Client: The target is a RiboL-PSP-HEPN domain-containing protein from Flavobacteriales.
Target sequence: MHSFSELILRSSAFLQNTLEEIENKILKELETSGATNHVKNLQMINLQKTFFFIGVFSYYEALLQERLECKNGFEETKNILKENNENELLENFIELQLIVNVLKHGKGRSYDQLFEKSDRKINIKIKAIDEAFFDEGNIDEISSLIEVNNEFIEQSIKIINDVSFKIQKYRSDIFI
Starting nanobody, numbered sequentially along the chain: EVQLVESGGGLVQAGGSLRLSCVASGIDVSKSLLAWYRQPPGNERDWVATIFRSISIYADSVKGRFTVSRDNAKNTLYLQMNSLEPEDTATYYCWDDSSGIWGQGTLVTVSS

A model of the two together, with the target as the first chain:
């Protein structure tokens, strides 16, 4: 029997290793050629990491909602963590939710909350609105206000695993 | 061909510490999803810990006591076991996800 965390860790390992091999090949070719196609392929790699994370987090929300038999999987999860004084984990989980909202919707309330937060726990590269406009011609700027890199994906999986562990501790009747 | 060789097992008193090693060949541990499992006498093989790049996850029974790590230069996976209990008595195996290959195991006996 495989937990959600185990499955997404395996999926992440496949994704990260595959994309790294492709990226290294492209970077080596760029040393001898300035072809625009190579730069577009690097942007594609970053986009795949973004799609992976959004998909994982969205699927996790649905799984929590199903297993907790509730109206909103993430809200019930946050309530459980709060009620059991899991404050640090709760803060990390809320930051993940804000990051997903920015990746999906761009600027707005979630972006303002993340950008203005002085004590962010999750290591992310977040861009100012005017910074993104200054790099308008840069293909690396196509994605979003947040860069999804391997370190962020790894931190996200750890947070999801820790959340699942605590939920199962406090709701021993479910498996996630 | 992938090979995994565990070492470092032995007899230790409760409360003691032990560090297991798993030397790998045929894979690059820096890029591999690797795990430790253990098989208590007369029981099924149980998951202990998994490591991939910068993330490590642990079974509930060992969280806070065991630490998985690796030395990329030596292509070696480690399991540091602290505050050992008699219930930790088992044969410990390392495992590589991509190949499905197990090591031969190293026996850890924790006496009371």
């Amino acid at each position: 029997m495989h937990s959600f965390s185990e499955l997404i860790l395996r999926s992440s390992a496949f994704l990260q290793n595959t994309l790294e091999e492709i990226e290294n090949k492209i970077l080596k070719e760029l040393e001898t050629s300035g072809a625009t196609n190579h730069v577009k392929n690097l942007q594609m790699i970053n986009l795949q990491k973004t799609f992976f994370f959004i998909g994982v987090f969205s699927y996790y929300e649905a799984l929590l909602q199903e297993r907790l038999e509730c109206k909103n999987g993430f809200e019930e999860t946050k309530n459980i963590l709060k009620e059991n004084n899991e404050n640090e984990l709760l803060e990390n989980f809320i930051e993940l939710q804000l990051i997903v909202n920015v990746l999906k919707h761009g600027k707005g309330r979630s972006y303002d909350q993340l950008f203005e937060k002085s004590d962010r726990k999750i290591n992310i590269k977040i861009k100012a609105i005017d910074e993104a406009f200054f790099d308008e011609g840069n293909i690396d700027e196509i994605s979003s206000l947040i860069e999804v890199n391997n370190e962020f994906i790894e931190q996200s999986i750890k947070i999801i695993n820790d959340v699942s562990f605590k939920i199962q501790k406090y709701r021993s009747d479910i498996f996630i | 061909e992938v090979q995994l060789v565990e070492s470092g097992g032995g007899l230790v008193q409760a409360g003691g510490s032990l560090r297991l090693s798993c030397v790998a060949s045929g894979i690059d541990v820096s890029k591999s999803l690797l795990a430790w499992y253990r098989q208590p006498p007369g029981n099924e093989r149980d998951w202990v810990a998994t490591i991939f790049r910068s993330i490590s996850i642990y079974a509930d029974s060992v969280k806070g006591r065991f630490t998985v790590s690796r030395d990329n230069a030596k292509n070696t996976l480690y399991l540091q076991m602290n505050s050992l209990e008699p219930e930790d008595t088992a044969t410990y195996y390392c495992w590589d996800d991509s190949s499905g290959i197990w090591g031969q195991g190293t026996l850890v006996t924790v006496s009371s």
Every structure and binding effect discussed here is a computed prediction, and none has been measured. The first mutant carries three substitutions in the binder's CDR2: p.Ser54Gly, p.Ile55Asp and p.Ile57Leu. Ser54 hydrogen-bonds to target Glu154, Ile55 lies against Leu9, Glu154 and Ile157, and Ile57 touches Leu9 and Asn161. Is this trio likely to make the binder stickier toward the target?

Consultant: No, it is predicted to be less sticky, so the starting design stays the current lead. Gly54 all but loses Glu154. Asp55 keeps its neighbours, and Leu57 adds Ser5 and Glu6, but framework Asp60 lets go of target Phe165. One likely factor is that glycine has no side chain to hydrogen-bond with, though the three changes can't be separated.

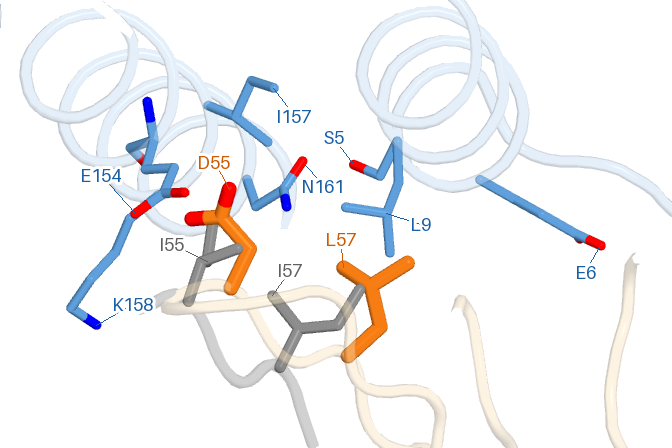
Close-up of p.Ile57Leu and p.Ile55Asp, with the old side chains gray, the new ones orange and target residues including Leu9, Glu154 and Asn161 blue. The close-ups each come from a single predicted structure, whose polar contacts are dashed; only those that persist from model to model count as bonds in the text.

Client: Next come p.Ser54Lys and p.Ser56Gly, both in CDR2. Ser54 has its hydrogen bond to target Glu154, while Ser56 makes no lasting contact. What does this pair do to binding?

Consultant: It is predicted to weaken binding, and the current lead is unchanged. Lys54 has only marginal contact with Glu154, despite the opposite charge, and Gly56 touches nothing. Losing serine's hydrogen bond probably matters more than any attraction the lysine might offer.

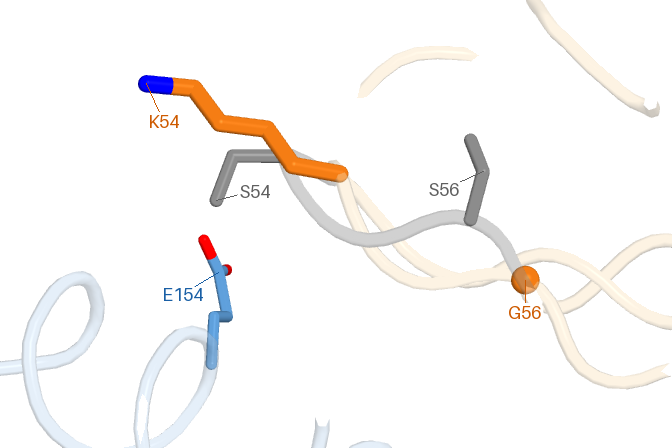
Close-up of p.Ser54Lys and p.Ser56Gly, with target Glu154.

Client: Say we engineer p.Lys31Gln in CDR1, p.Phe52Asn in CDR2 and p.Asp97Tyr in CDR3. Lys31 hydrogen-bonds to target Asn17 through its backbone, Phe52 rests on Leu9, Ala13 and Gln16, and Asp97 forms a salt bridge with Arg10. Gain, loss, or no real change in binding?

Consultant: A large predicted loss, so the lead stands. The model can't place this mutant reliably, which leaves no new contacts to read. Polar asparagine is probably a poor stand-in for phenylalanine beside Leu9 and Ala13, but the blame can't be divided among the three.

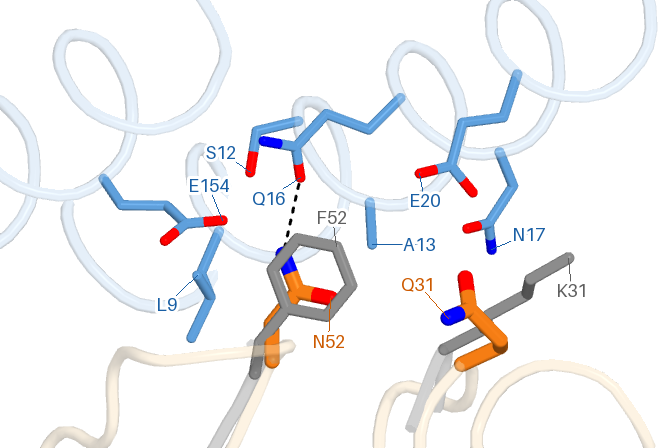
Close-up of p.Phe52Asn and p.Lys31Gln, with target residues including Leu9, Ala13, Gln16 and Asn17.

Client: I'm curious whether p.Ser54Asp in CDR2 with p.Asp97Val in CDR3 leaves the target bound more firmly than the current lead does. Ser54 hydrogen-bonds to target Glu154, and Asp97 pairs with Arg10.

Consultant: No, less firmly, according to the predictions, and neither substitution is kept. Asp54 sits near Glu154, though its backbone gains a hydrogen bond to target Lys158. Val97 still touches Arg10 but can't form the salt bridge. Repulsion between the two acids may contribute, as may the lost charge pair.

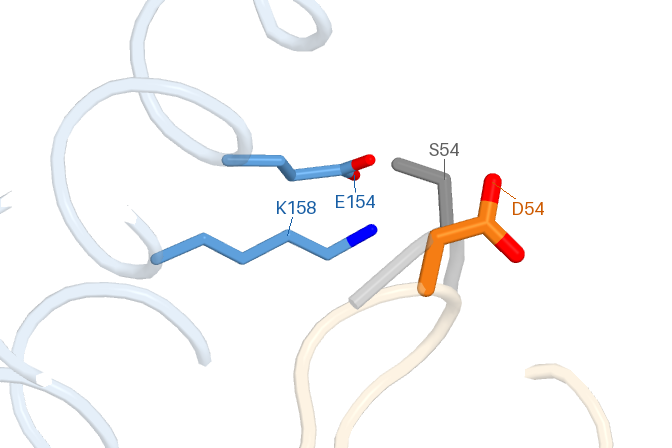
Close-up of p.Ser54Asp, with target Glu154 and Lys158.

Client: Now a single substitution, p.Phe52Leu in CDR2, where Phe52 covers target Leu9, Ala13 and Gln16. Does it render the binder less effective at binding the target?

Consultant: Yes, far less effective by prediction, and Phe52 stays. No dependable model of the mutant emerges, so the contacts can't explain the drop. Leucine is also greasy, but it is smaller and not aromatic, so it may cover too little of the target in this background.

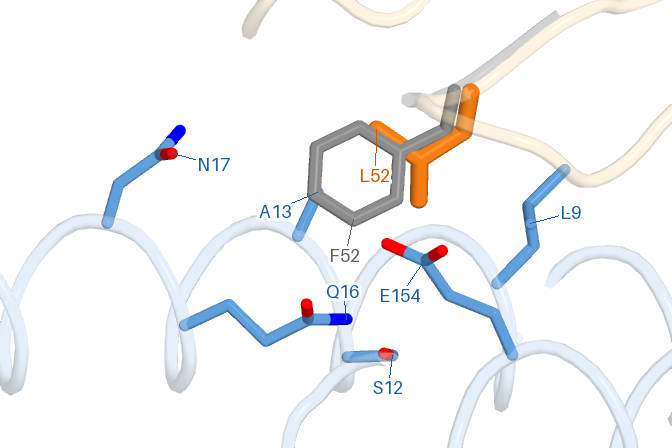
Close-up of p.Phe52Leu, with target residues including Leu9, Ala13 and Gln16.

Client: Another CDR2 residue, Thr50, only grazes target Leu9. Is p.Thr50Phe likely to make the binder stickier toward the target?

Consultant: Yes, it is predicted to be stickier, and this mutant becomes the current lead. Phe50 lies against both Glu6 and Leu9, and binder Lys31 gains a salt bridge with target Glu20. The larger, greasy aromatic ring probably makes better use of Leu9 than threonine does.

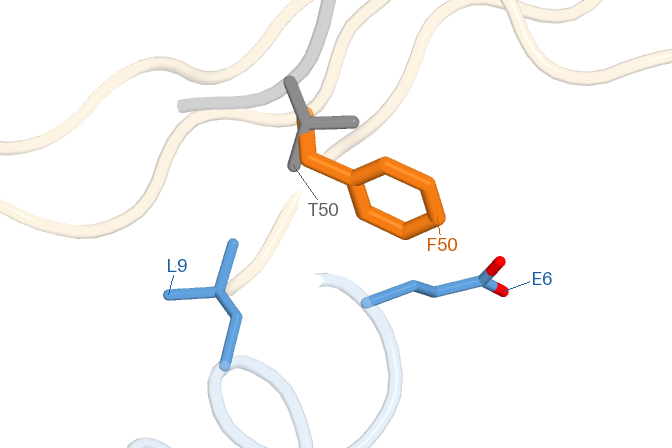
Close-up of p.Thr50Phe, with target Glu6 and Leu9.

Client: With Phe50 in place, take p.Lys31Ile in CDR1 plus p.Phe52Lys and p.Ser54Ile in CDR2. Lys31 has its backbone bond to target Asn17 and the salt bridge with Glu20, Phe52 covers Leu9, Ala13, Gln16 and Asn17, and Ser54 bonds to Glu154. What does the trio do to binding?

Consultant: It is predicted to weaken binding severely, and the lead keeps all three original residues. The mutant has no trustworthy placement. Isoleucine can't form the salt bridge, and a charged lysine suits Leu9 and Ala13 poorly; either could contribute, but the test doesn't separate them.

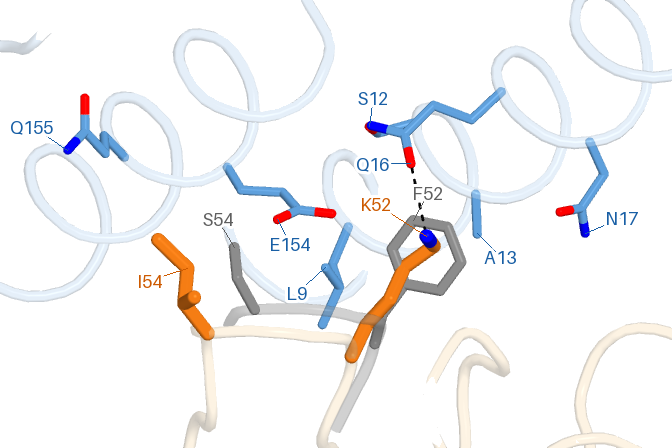
Close-up of p.Phe52Lys and p.Ser54Ile, with target residues including Leu9, Ala13, Asn17 and Glu154.

Client: Say we engineer p.Lys31Leu in CDR1 with p.Ser54Lys and p.Ile55Leu in CDR2. Lys31 and Ser54 have the contacts just described, and Ile55 touches target Glu154, Ile157 and Lys158. Gain, loss, or no real change?

Consultant: A predicted loss, so the lead doesn't move. Leu31 keeps the backbone bond to Asn17 but not the salt bridge with Glu20, and Lys54 scarcely meets Glu154. Leu55 holds its neighbours and adds Leu9. That extra greasy contact apparently doesn't make up for the polar ones lost.

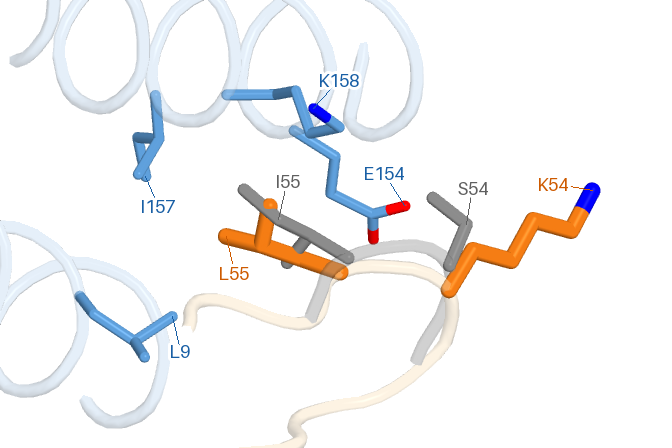
Close-up of p.Ile55Leu and p.Ser54Lys, with target Leu9, Glu154, Ile157 and Lys158.

Client: I'd like your insight on p.Phe52Val, alone in CDR2. Phe52 touches target Leu9, Ala13, Gln16 and Asn17. Does valine leave the target bound more firmly than the current lead does?

Consultant: No, much less firmly, the predictions say, and Phe52 remains. Val52 still reaches Leu9 and Ala13 but not Gln16 or Asn17. Binder Arg53 picks up Gln16, while binder Leu33 loses Ala13. Valine is probably too small to cover what phenylalanine covers.

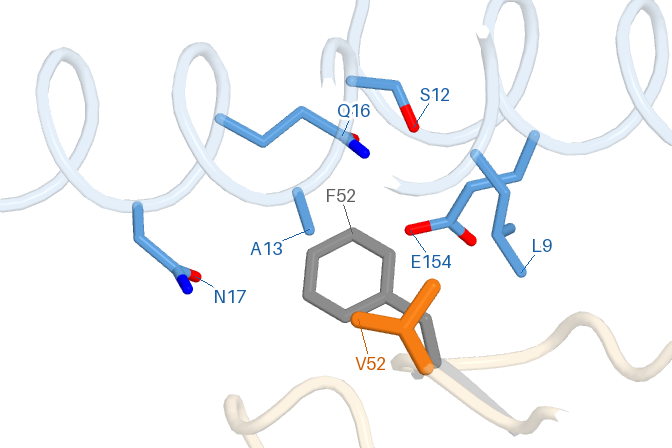
Close-up of p.Phe52Val, with target residues including Leu9, Ala13, Gln16 and Asn17.

Client: The next mutant pairs p.Leu33Asn in CDR1 with p.Ile55Val in CDR2. Leu33 touches target Leu9, Arg10 and Ala13, and Ile55 touches Glu154, Ile157 and Lys158. Does the pair render the binder less effective at binding the target?

Consultant: No, more effective by prediction, and both substitutions join Phe50 in the new lead. Asn33 keeps only Ala13, and Val55 meets Leu9 and Glu154. Elsewhere, framework Trp47 gains contact and a hydrogen bond with target Glu6, and Phe50 reaches Arg10. Those gains may offset the smaller contact at 33, but neither substitution can claim the credit.

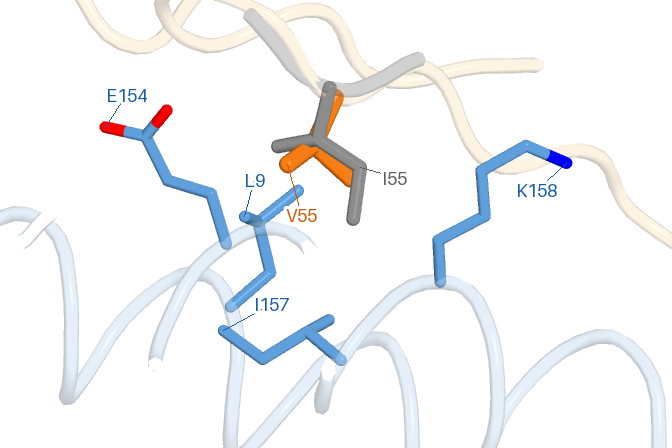
Close-up of p.Ile55Val, with target Leu9, Glu154, Ile157 and Lys158.

Client: Two CDR2 substitutions follow: p.Phe50Thr, which restores the starting residue, and p.Phe52Leu. Phe50 touches target Glu6, Leu9 and Arg10, and Phe52 covers Leu9, Ala13, Gln16 and Asn17. Is the pair likely to make the binder stickier?

Consultant: No, far less sticky, by prediction, and both phenylalanines stay. The mutant can't be placed with any confidence. Removing two aromatic rings at once probably strips away much of the greasy surface facing Leu9.

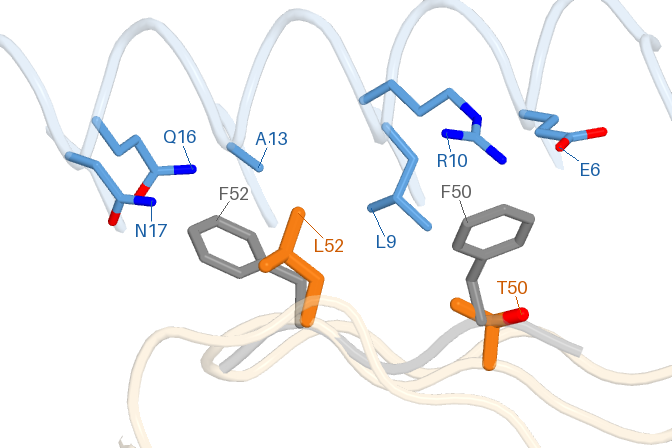
Close-up of p.Phe52Leu and p.Phe50Thr, with target residues including Glu6, Leu9, Arg10 and Ala13.

Client: p.Ser54Asp returns, this time alone. Ser54 still hydrogen-bonds to target Glu154. What does it do to binding?

Consultant: It is predicted to weaken binding sharply, so Ser54 stays. Asp54 ends up close to Glu154, and two negative charges probably repel each other. With no companion change, the loss belongs to this substitution.

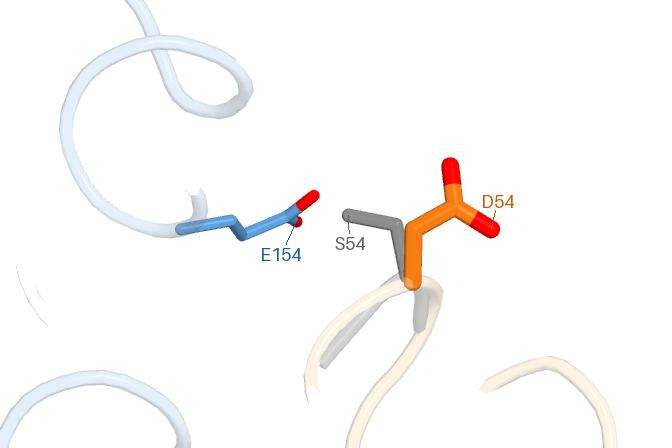
Close-up of p.Ser54Asp, with target Glu154.

Client: Say we engineer p.Phe50Thr by itself, giving up a side chain that touches target Glu6, Leu9 and Arg10. Gain, loss, or no real change?

Consultant: A predicted loss, and Phe50 stays in the lead. Thr50 touches only Leu9, binder Trp47 loses its hydrogen bond to Glu6, and binder Asp97 loses contact with Arg10. The smaller side chain probably supports less of the surrounding contact.

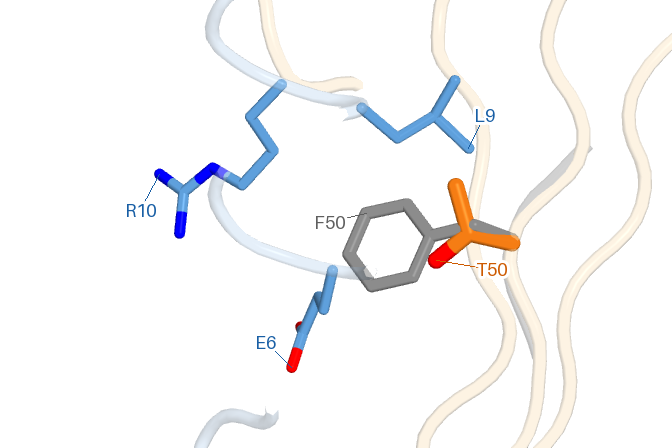
Close-up of p.Phe50Thr, with target Glu6, Leu9 and Arg10.

Client: I'm curious about p.Phe50Thr and p.Phe52Leu together again, now with p.Ser98Lys in CDR3. The phenylalanines have the contacts already described, and Ser98 has no stable one. Is the target bound more firmly than by the current lead?

Consultant: Yes, more firmly, in the predictions, and all three are carried forward. The binder shifts on the target. Lys98 meets Asn17, Thr50 touches Leu9, and Leu52 touches Leu9 and Glu154. Trp47 trades its Glu6 hydrogen bond for contact with Leu9. Arg53 and Ser54 gain backbone hydrogen bonds to Glu154, though Arg53 loses its bond to Asn17 and Asn33 loses Ala13. The same pair without Lys98 fared far worse, so the lysine makes the difference here, perhaps because its longer side chain can reach Asn17.

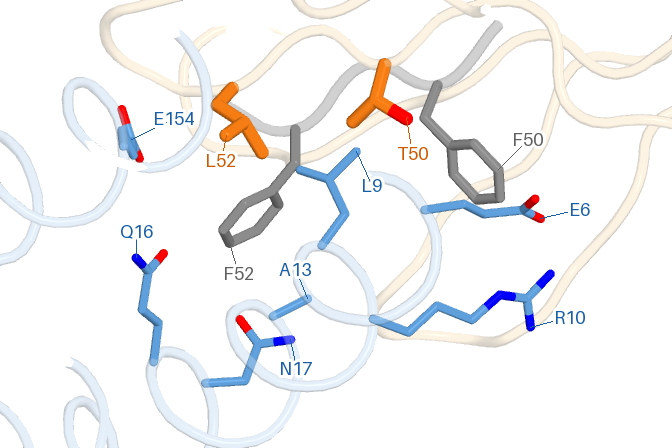
Close-up of p.Phe52Leu and p.Phe50Thr, with target residues including Leu9, Ala13, Asn17 and Glu154.

Client: In this new pose, consider p.Ser54Asn and p.Tyr58His, both in CDR2. Ser54 bonds to target Glu154 through backbone and side chain, and Tyr58 bonds to Asn161 through its backbone. Does the pair render the binder less effective?

Consultant: Yes, far less effective by prediction, and neither is kept. No reliable placement results. Asparagine is polar like serine but bulkier, so size may be a problem at 54; the histidine's share is unknown.

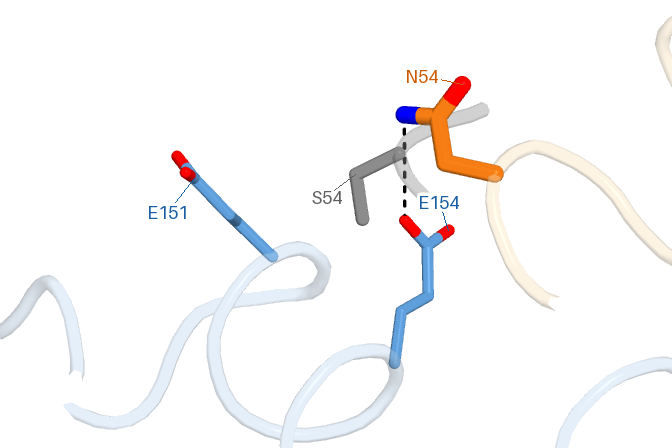
Close-up of p.Ser54Asn, with target Glu151 and Glu154.

Client: Three neighbours in CDR2 change next: p.Arg53Phe, p.Ser54Ala and p.Ser56Ala. Arg53 bonds to target Glu154 through its backbone, Ser54 does so through backbone and side chain, and Ser56 only brushes Lys158. Is this mutant likely to be stickier?

Consultant: No, it is predicted to be far less sticky, and the lead holds. Again there is no dependable pose. Alanine can't supply serine's side-chain hydrogen bond, which may be part of the cause, but the three effects are mixed.

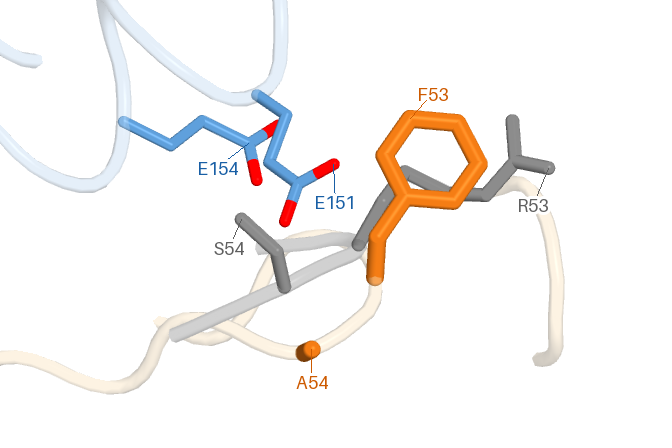
Close-up of p.Arg53Phe and p.Ser54Ala, laid onto the earlier design's pose, with target Glu151 and Glu154.

Client: Last, p.Leu52Ile in CDR2, where Leu52 touches target Leu9 and Glu154. What does it do to binding?

Consultant: It is predicted to weaken binding greatly, so Leu52 stays. The mutant has no reliable placement, and the contacts don't say why. Both residues are greasy and equal in size, so the difference may lie in side-chain shape.

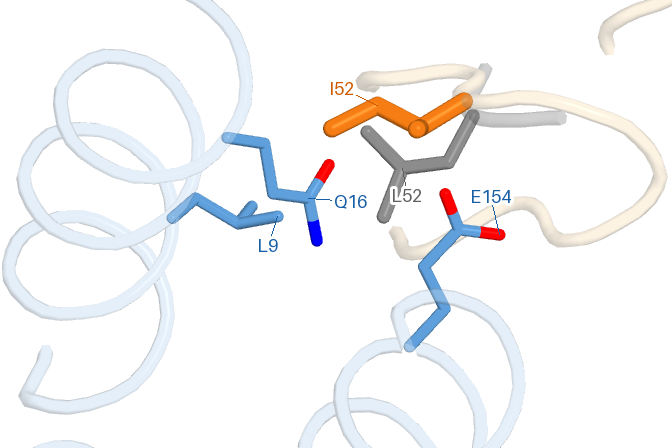
Close-up of p.Leu52Ile, laid onto the earlier design's pose, with target Leu9, Gln16 and Glu154.

Client: Which design finishes as the overall best, and what does this target want from a binder?

Consultant: The best is the mutant that brought in Lys98, predicted to bind far better than the start. It differs from the start by Asn33, Leu52, Val55 and Lys98; position 50 is threonine again.
Final sequence: EVQLVESGGGLVQAGGSLRLSCVASGIDVSKSNLAWYRQPPGNERDWVATILRSVSIYADSVKGRFTVSRDNAKNTLYLQMNSLEPEDTATYYCWDDKSGIWGQGTLVTVSS

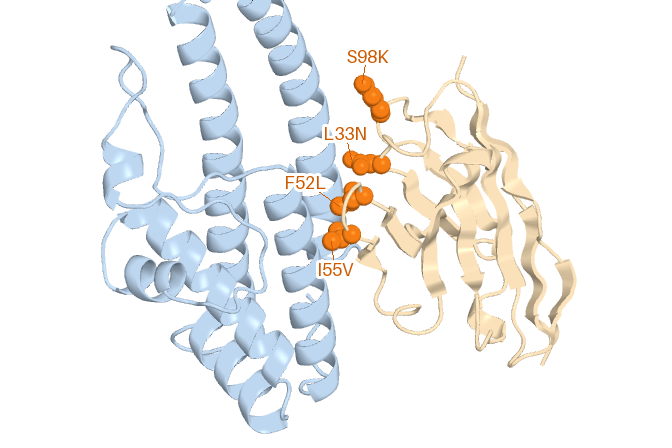
The whole final complex, with the target pale blue, the binder pale orange and the side chains that differ from the start as orange spheres.

Consultant: The predictions favor a small serine at 54, beside target Glu154. All six replacements tried there lose, although only aspartate is tested alone; avoid a negative charge above all. Position 52 wants a greasy side chain near Leu9, but the best one depends on the pose: phenylalanine earlier, leucine once Lys98 is present. Valine and isoleucine each fail alone, and asparagine and lysine fail in mixed sets.

Position 50 also depends on the pose. Phenylalanine helps in the earlier one, while threonine serves in the final one, where phenylalanine is untested. At 98, a lysine that reaches Asn17 is favored. Valine at 55 and asparagine at 33 arrive together, so their separate worth is unknown.

Other contacts look worth keeping, with less evidence. Ile57 offers greasy contact to Leu9 and Ile157, Trp47 meets Glu6 and Leu9, and Lys63 pairs with Asp162. Of these, only Ile57 is ever changed, in a losing trio. The broad lesson is to keep greasy side chains around Leu9, keep acids away from Glu154, and retest old choices whenever the pose shifts.